# Side-chain swaps in a minibinder against chorismate lyase

The target is chorismate lyase from Nostocales: MSQPVSLKNLFINGSFGSVVLGMNPEKVRLLLGIATAEYQYNLSNPDELMWVYGNIAFFFKNQVLAEIGWQTHIYTYEPYLPDAGLIPLDPWIICNGLTVVEAERELRRNSINFRKVTIPKGLTFEGDSVVELITSCNTRLIFRSYLNWQLEGFNLSKRFQIDTPLETFLEFYTY

The starting minibinder is: KYPEKVQKKVEEAIELVNKALEEGKLSRKKLREEVLSAEGYTEEEKKIVLLEQYLARMVVDFRR

All structures and effects on binding described here are computed, reflecting how a predictive model judges the interface, and none is measured.

## Round 1

Binder loop residue G24 grazes target F125, and K29 in helix 2 rests against target Y146. What do G24→L and K29→Q do together?

Predicted binding is weaker, so the starting design remains the parent, the best design so far. The variant cannot be placed reliably, leaving it unclear whether lost loop flexibility or lost charge matters.

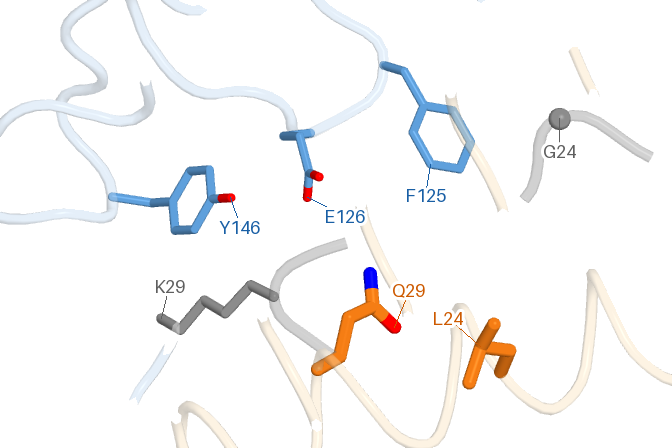
G24→L and K29→Q laid onto the parent's pose near target F125, E126 and Y146, with old side chains gray, new ones orange and target residues blue. Throughout, dashed lines are the polar contacts of just the one model drawn; the text goes by what most predictions agree on, which may be fewer bonds.

## Round 2

In binder helix 3, E43 hydrogen-bonds to target Y75. The binder's last residue, R64, hydrogen-bonds to target R159 and F172 and touches Y175. How does E43→M with R64→Y fare?

The pair is predicted to impair binding and is dropped. No dependable pose emerges, though losing polar links at both ends of helix 3 is a plausible cause.

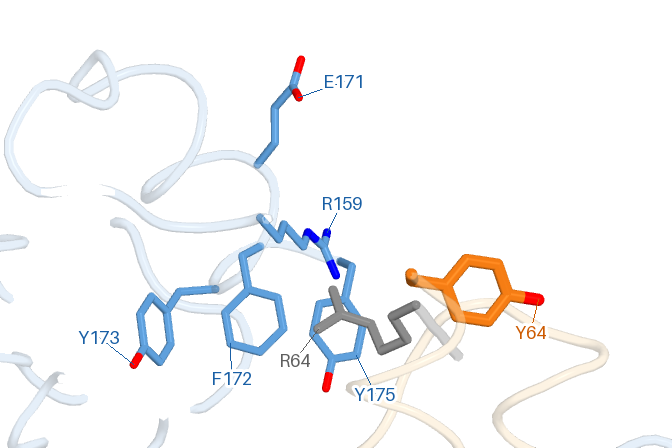
R64→Y near target R159, F172 and Y175.

## Round 3

Binder K46 in helix 3 only brushes target Y75. What if K46→W accompanies R64→K, which replaces the arginine beside target R159, F172 and Y175?

Predicted affinity is about the same, and the parent stays. W46 lies against target Y75, while K64 keeps only target Y175. The binder shifts, gaining contacts with target T36, A37 and Y39 but losing others with E126, I74 and Y75, so gains and losses may cancel.

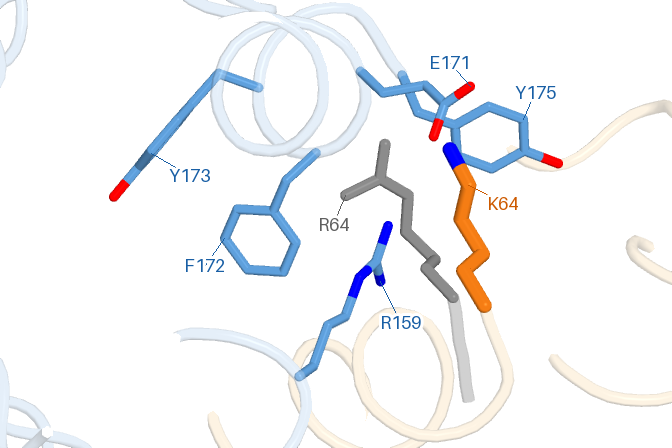
R64→K beside target R159, F172 and Y175.

## Round 4

Binder M58 reaches from helix 3 onto target strand residues A57, F59 and G69. What is the effect of M58→V alone?

This variant is predicted to bind more weakly and is set aside. Its placement is uncertain, but short, branched valine probably cannot reach into the space left by the target's small alanine and glycine.

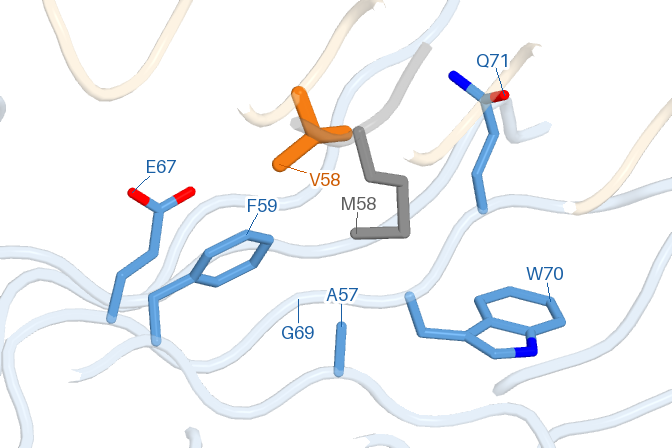
M58→V facing target A57, F59 and G69.

## Round 5

M58→F puts a ring where methionine meets target A57, F59 and G69, and R64→L replaces the arginine bonded to target R159 and F172. What follows?

Predicted affinity decreases, and the parent stands. With no trustworthy pose, a poorly fitting ring cannot be distinguished from the loss of arginine's polar group as the cause.

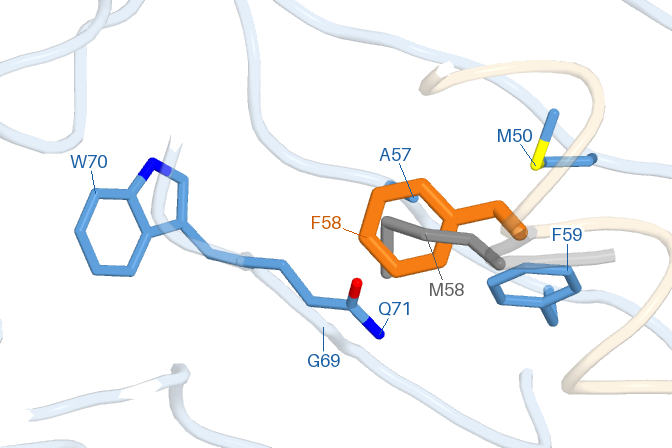
M58→F among target A57, F59 and G69.

## Round 6

Binder L21 in helix 1 touches target Y175 and hydrogen-bonds to it through the backbone, while L51 in helix 3 scarcely reaches target H73. What comes of L21→A and L51→F?

Predicted binding is much stronger, and this becomes the parent. A21 keeps the backbone bond, and F51 settles against target N55. Binder R28 gains hydrogen bonds to target T72 and moves clear of the target's positive R144, while binder Y54 loses its bond to target Q71. The larger ring and reduced repulsion may both help, but neither swap is tested alone.

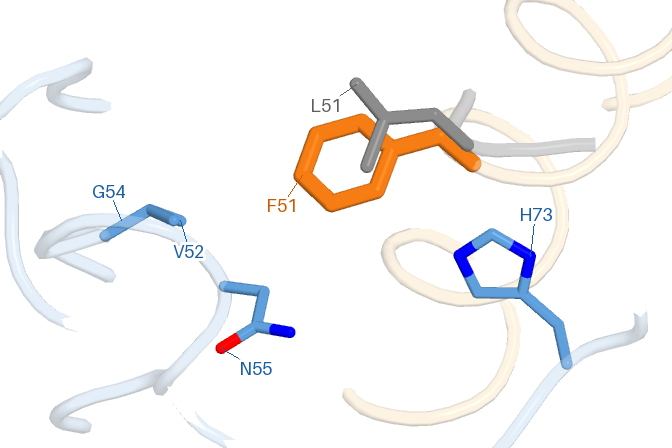
L51→F near target V52, N55 and H73.

## Round 7

Binder M58 now contacts target A57, F59, G69 and Q71, and R64 still meets target R159, F172 and Y175. How does the design respond to M58→W plus R64→K?

It is predicted to bind far worse, so neither swap is kept. W58 adds contact with target W70 and a hydrogen bond to E67, while K64 retains the hydrogen bonds but loses target Y175. Since K64 appears in the neutral pair of round 3, tryptophan's bulk is the likelier problem.

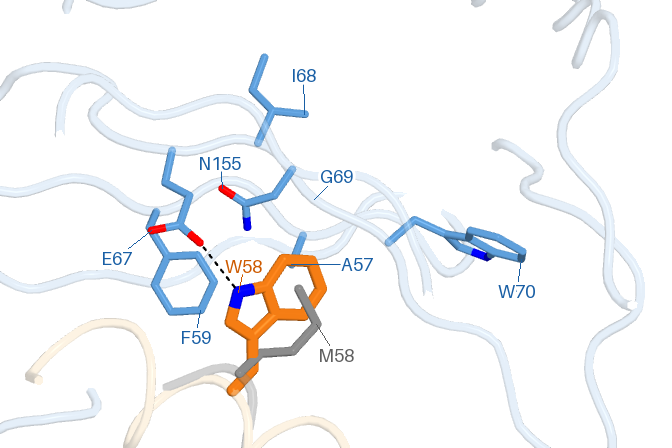
M58→W beside target F59, E67, G69 and W70.

## Round 8

Near the end of binder helix 3, F62 sits among target Y41, F59, A66 and E67. What does F62→M do?

The swap is predicted to impair binding and is discarded. M62 still reaches target Y41, F59 and E67, trading A66 for K61. A flat, rigid ring probably fits beside the two target aromatics better than a flexible chain does.

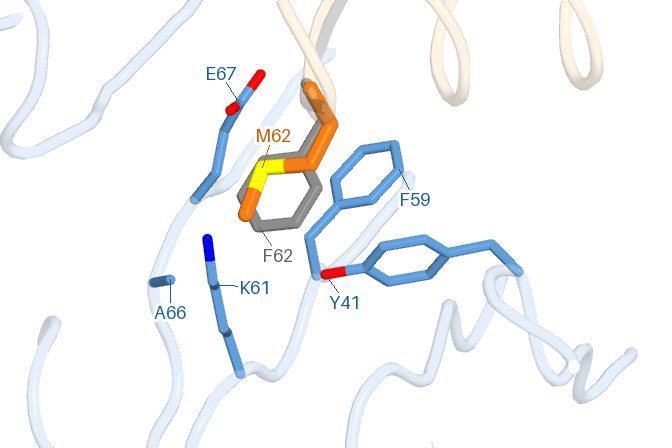
F62→M among target Y41, F59, K61, A66 and E67.

## Round 9

Binder loop residue S27 touches target F125 and hydrogen-bonds to E126, and R57 in binder helix 3 hydrogen-bonds to target Q71. Where do S27→R and R57→I lead?

Predicted affinity increases, and both swaps pass into the parent. R27 lies against target F125, while I57 makes no lasting contact. Binder V59 gains target F59, and binder R63 bonds to the backbone of target Y41, although binder R28 loses its links to target T72 and E152 and again approaches R144. Better seating of helix 3 may outweigh those losses, but neither swap can be credited separately.

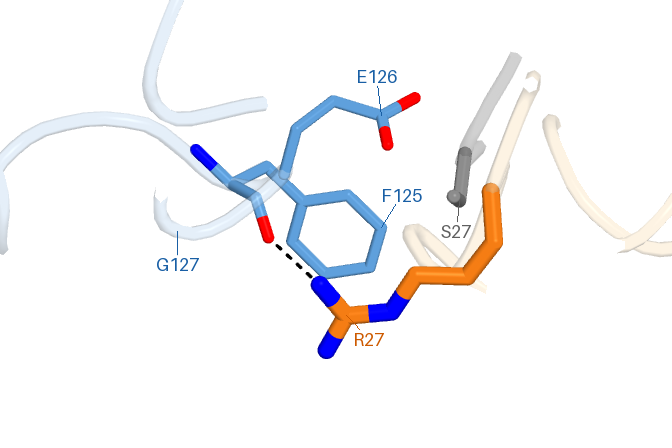
S27→R by target F125, E126 and G127.

## Round 10

Y54, in the middle of binder helix 3, hydrogen-bonds to the backbone of target N55 and leans on Q71 and H73. What happens with Y54→T?

The variant is predicted to bind more tightly and takes over as parent. T54 touches only target Q71, and binder E43 now also nestles against target Y75. The contacts alone do not explain the gain, though a smaller side chain may let the helix settle more comfortably.

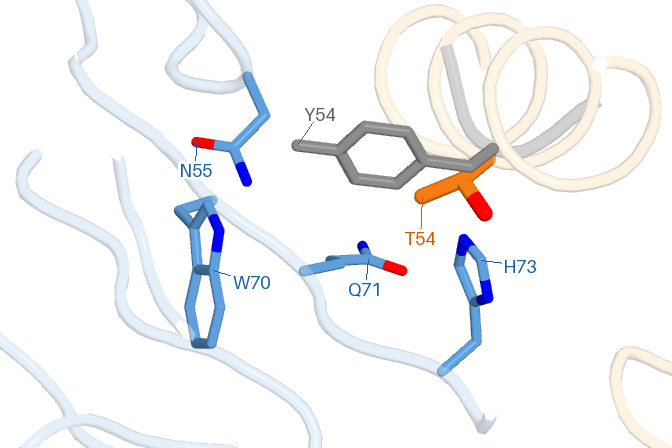
Y54→T near target N55, Q71 and H73.

## Round 11

Binder E43 hydrogen-bonds to target Y75. At the other end of helix 3, R63 bonds to the backbone of target Y41 and touches N42. What results from E43→D and R63→K, which preserve both charges?

Predicted binding is much weaker, and the parent is retained. No reliable pose is found. Both replacements are shorter, so reach and hydrogen-bond geometry may matter beyond charge at one or both sites.

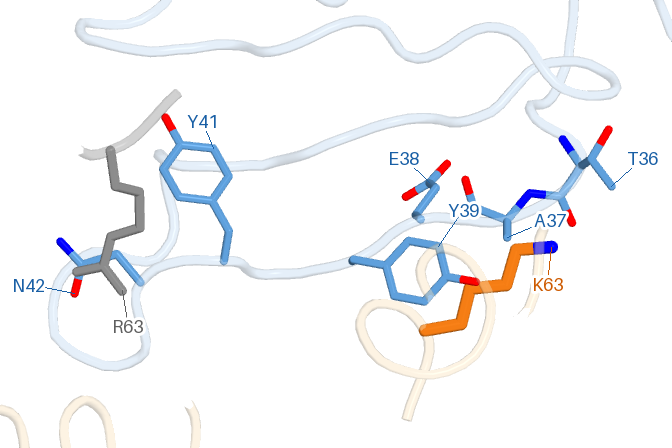
R63→K laid onto the parent's pose near target Y39, Y41 and N42.

## Round 12

Binder G24 lies at the edge of target F125, and R32 in helix 2 contacts target H73. How do G24→T and R32→W affect the design?

Predicted binding is essentially unchanged, so the parent stays. T24 meets target F125 and Y175, and W32 spans target H73 and L147. Binder K25 and R27 stop resting on target F125, however, suggesting that contact is mostly redistributed.

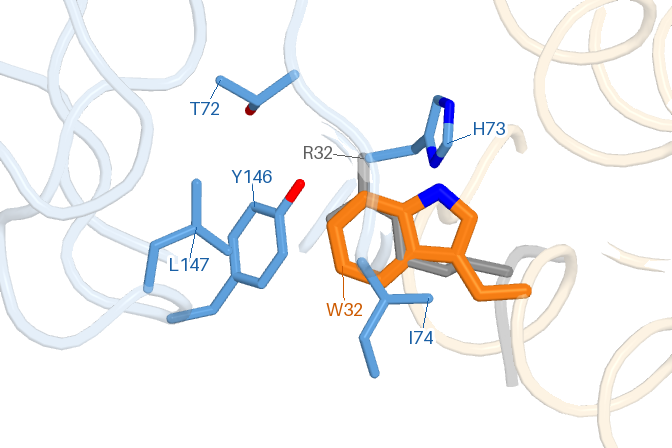
R32→W near target H73, Y146 and L147.

## Round 13

Binder R32 touches target H73, and M58 now covers target F59, G69, W70 and Q71. What is the result of R32→V with M58→Y?

Predicted affinity decreases sharply, and both swaps are dropped. V32 has no stable partner, while Y58 hydrogen-bonds to target E67, N155 and the backbone of G69. Those bonds may not repay the cost of burying a bulky polar ring, and losing R32 could contribute.

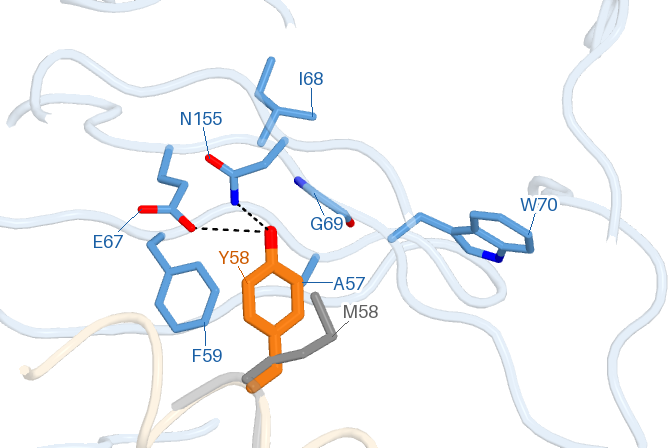
M58→Y among target F59, E67, G69 and N155.

## Round 14

K47 in binder helix 3 lies along target Y75. What if K47→E reverses its charge while M58→W replaces the methionine over target F59, G69, W70 and Q71?

The pair is predicted to bind far more weakly, leaving the parent in place. E47 still touches target Y75, and W58 gains target A57 but loses G69. As in round 7, tryptophan may fit poorly, though the charge reversal could also matter.

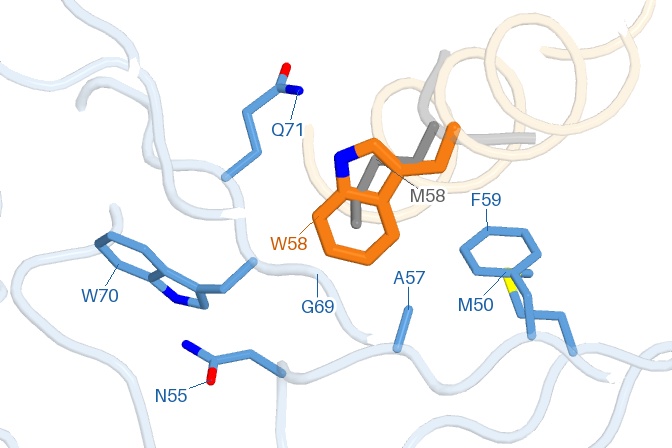
M58→W facing target A57, F59, W70 and Q71.

## Round 15

M58→I alters the binder's contact with target F59, G69, W70 and Q71, and R63→H alters its contact with target Y41 and N42. How does this combination compare?

It is predicted to bind much worse and is not kept. I58 loses target G69, while H63 touches target Y41 but loses the backbone bond and N42. Reduced reach at either position could account for this.

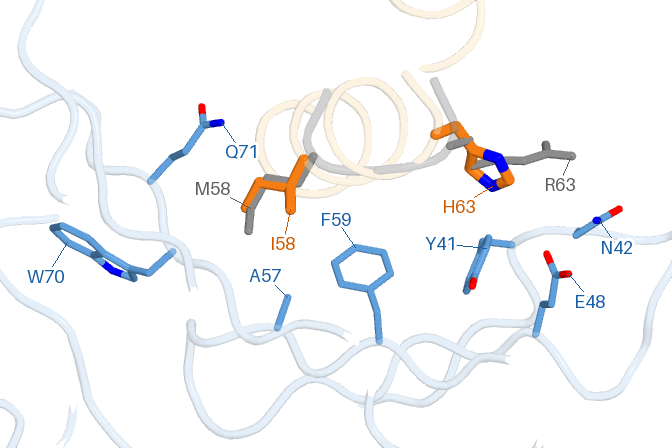
M58→I and R63→H near target Y41, N42, F59 and Q71.

## Round 16

Binder loop residue L26 skims target F125 and E126, and L55 in helix 3 rests on target Y39, M50 and V52. What do L26→K and L55→Y bring?

Together they are predicted to impair binding severely, and the parent holds. K26 touches target F125, while binder R27 loses its bond to that residue's backbone. Y55 leaves target Y39, reaches A57 and hydrogen-bonds to the backbone of target N55. Both the loop and the helix may be disturbed.

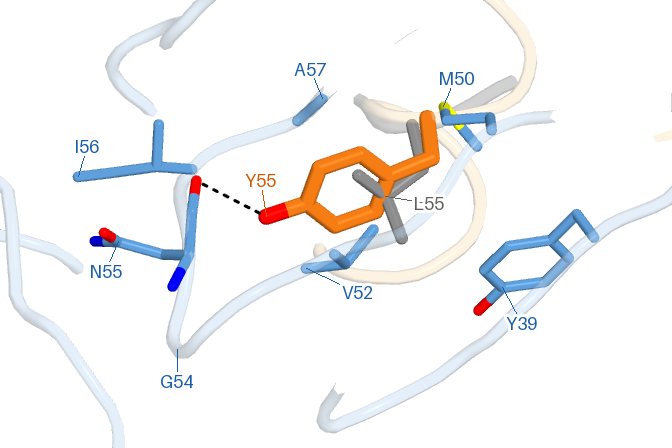
L55→Y among target Y39, M50, V52 and N55.

## Round 17

What does L55→Y do by itself, replacing the leucine that meets target Y39, M50 and V52?

Predicted binding is weaker than the parent's, so leucine stays. Y55 makes the same contacts as in round 16, and binder E43 and V59 again lose their snug fit with target Y75 and F59, respectively. The ring probably nudges helix 3 out of position. The larger drop in round 16 suggests that L26→K adds a cost there.

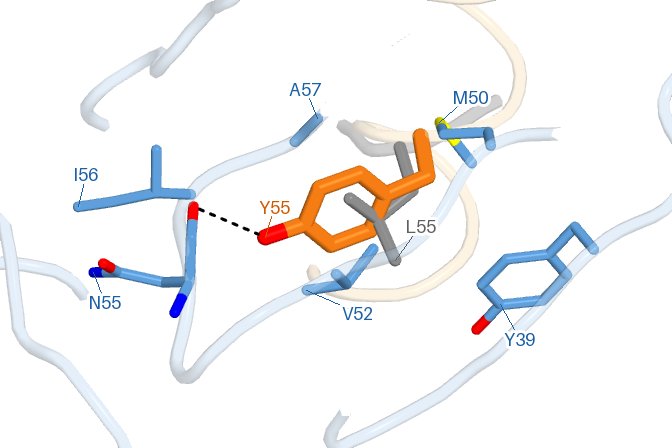
L55→Y beside target M50, V52, N55 and A57.

## Round 18

Binder F62 contacts target Y41, F59, K61, A66 and E67, and binder R64 hydrogen-bonds to target R159, F172 and Y175. What follows from F62→R and R64→V?

Predicted affinity decreases greatly, and neither is adopted. R62 forms a salt bridge with target E67 and a hydrogen bond to Y41, while V64 loses the bonds to target F172 and Y175. The new polar links probably cannot make up for the missing ring and terminal arginine.

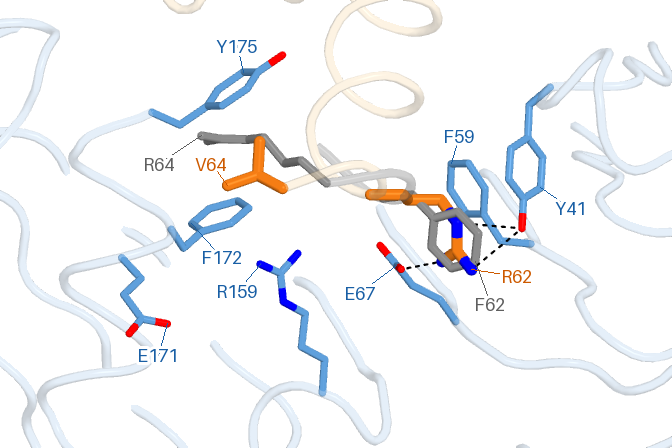
F62→R and R64→V near target Y41, E67, R159 and Y175.

## Round 19

Binder M58 covers target F59, G69, W70 and Q71, and its neighbor V59 touches target Y41, M50 and F59. How does M58→V with V59→A turn out?

The variant is predicted to bind much more weakly and is dropped. V58 loses target G69 and W70, and A59 keeps only target M50. Shrinking both side chains likely leaves a gap in the hydrophobic center of the interface.

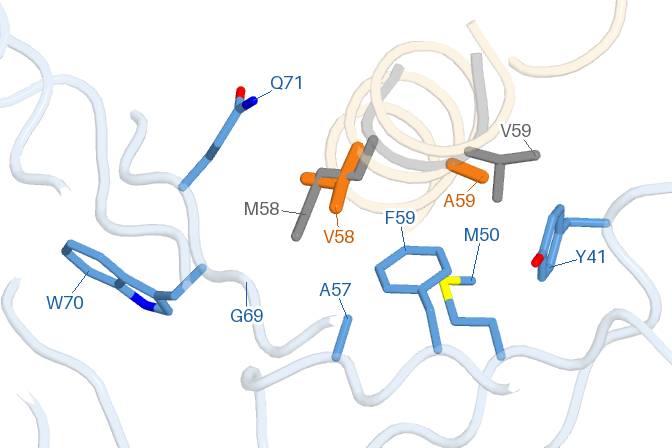
M58→V and V59→A facing target Y41, M50, F59 and G69.

## What this target wants from a binder

The best design comes from round 10 and is predicted to bind far more tightly than the start. It carries L21→A, S27→R, L51→F, Y54→T and R57→I.

Its sequence is: KYPEKVQKKVEEAIELVNKAAEEGKLRRKKLREEVLSAEGYTEEEKKIVLFEQTLAIMVVDFRR

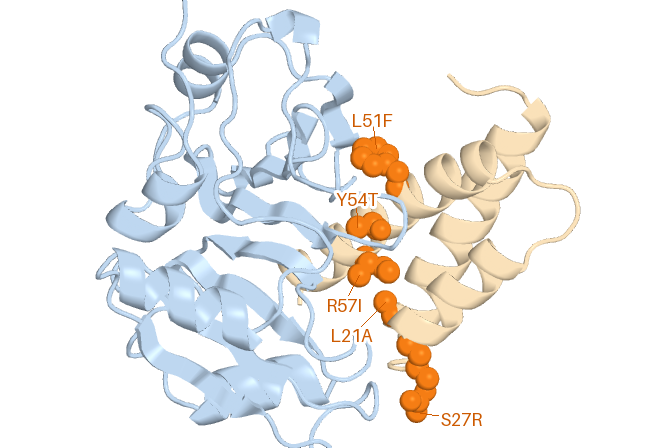
The final complex, with the target pale blue, the binder pale orange and the side chains that differ from the start as orange spheres.

The predictions favor a closely fitted hydrophobic face on binder helix 3, laid across the target's strands. That means leucine at 55 against target Y39, M50 and V52, flexible methionine at 58 over target F59 and G69, and phenylalanine at 62 beside target Y41 and F59. Single swaps support each of these, along with threonine over tyrosine at binder position 54. Support for binder V59, and for A21, R27, F51 and I57, comes only from paired swaps.

Around this center, the predictions favor keeping long polar side chains: binder E43 at target Y75, R63 at target Y41, and R64 at target F172 and Y175. This evidence also comes from pairs, and one pair containing R64→K is tolerated.

The predictions argue against branched or aromatic replacements at binder position 58, tyrosine at 55 and removal of the ring at 62. Variants that add hydrogen bonds at these positions are still predicted to bind worse, so fit appears to matter more there than extra polar contacts.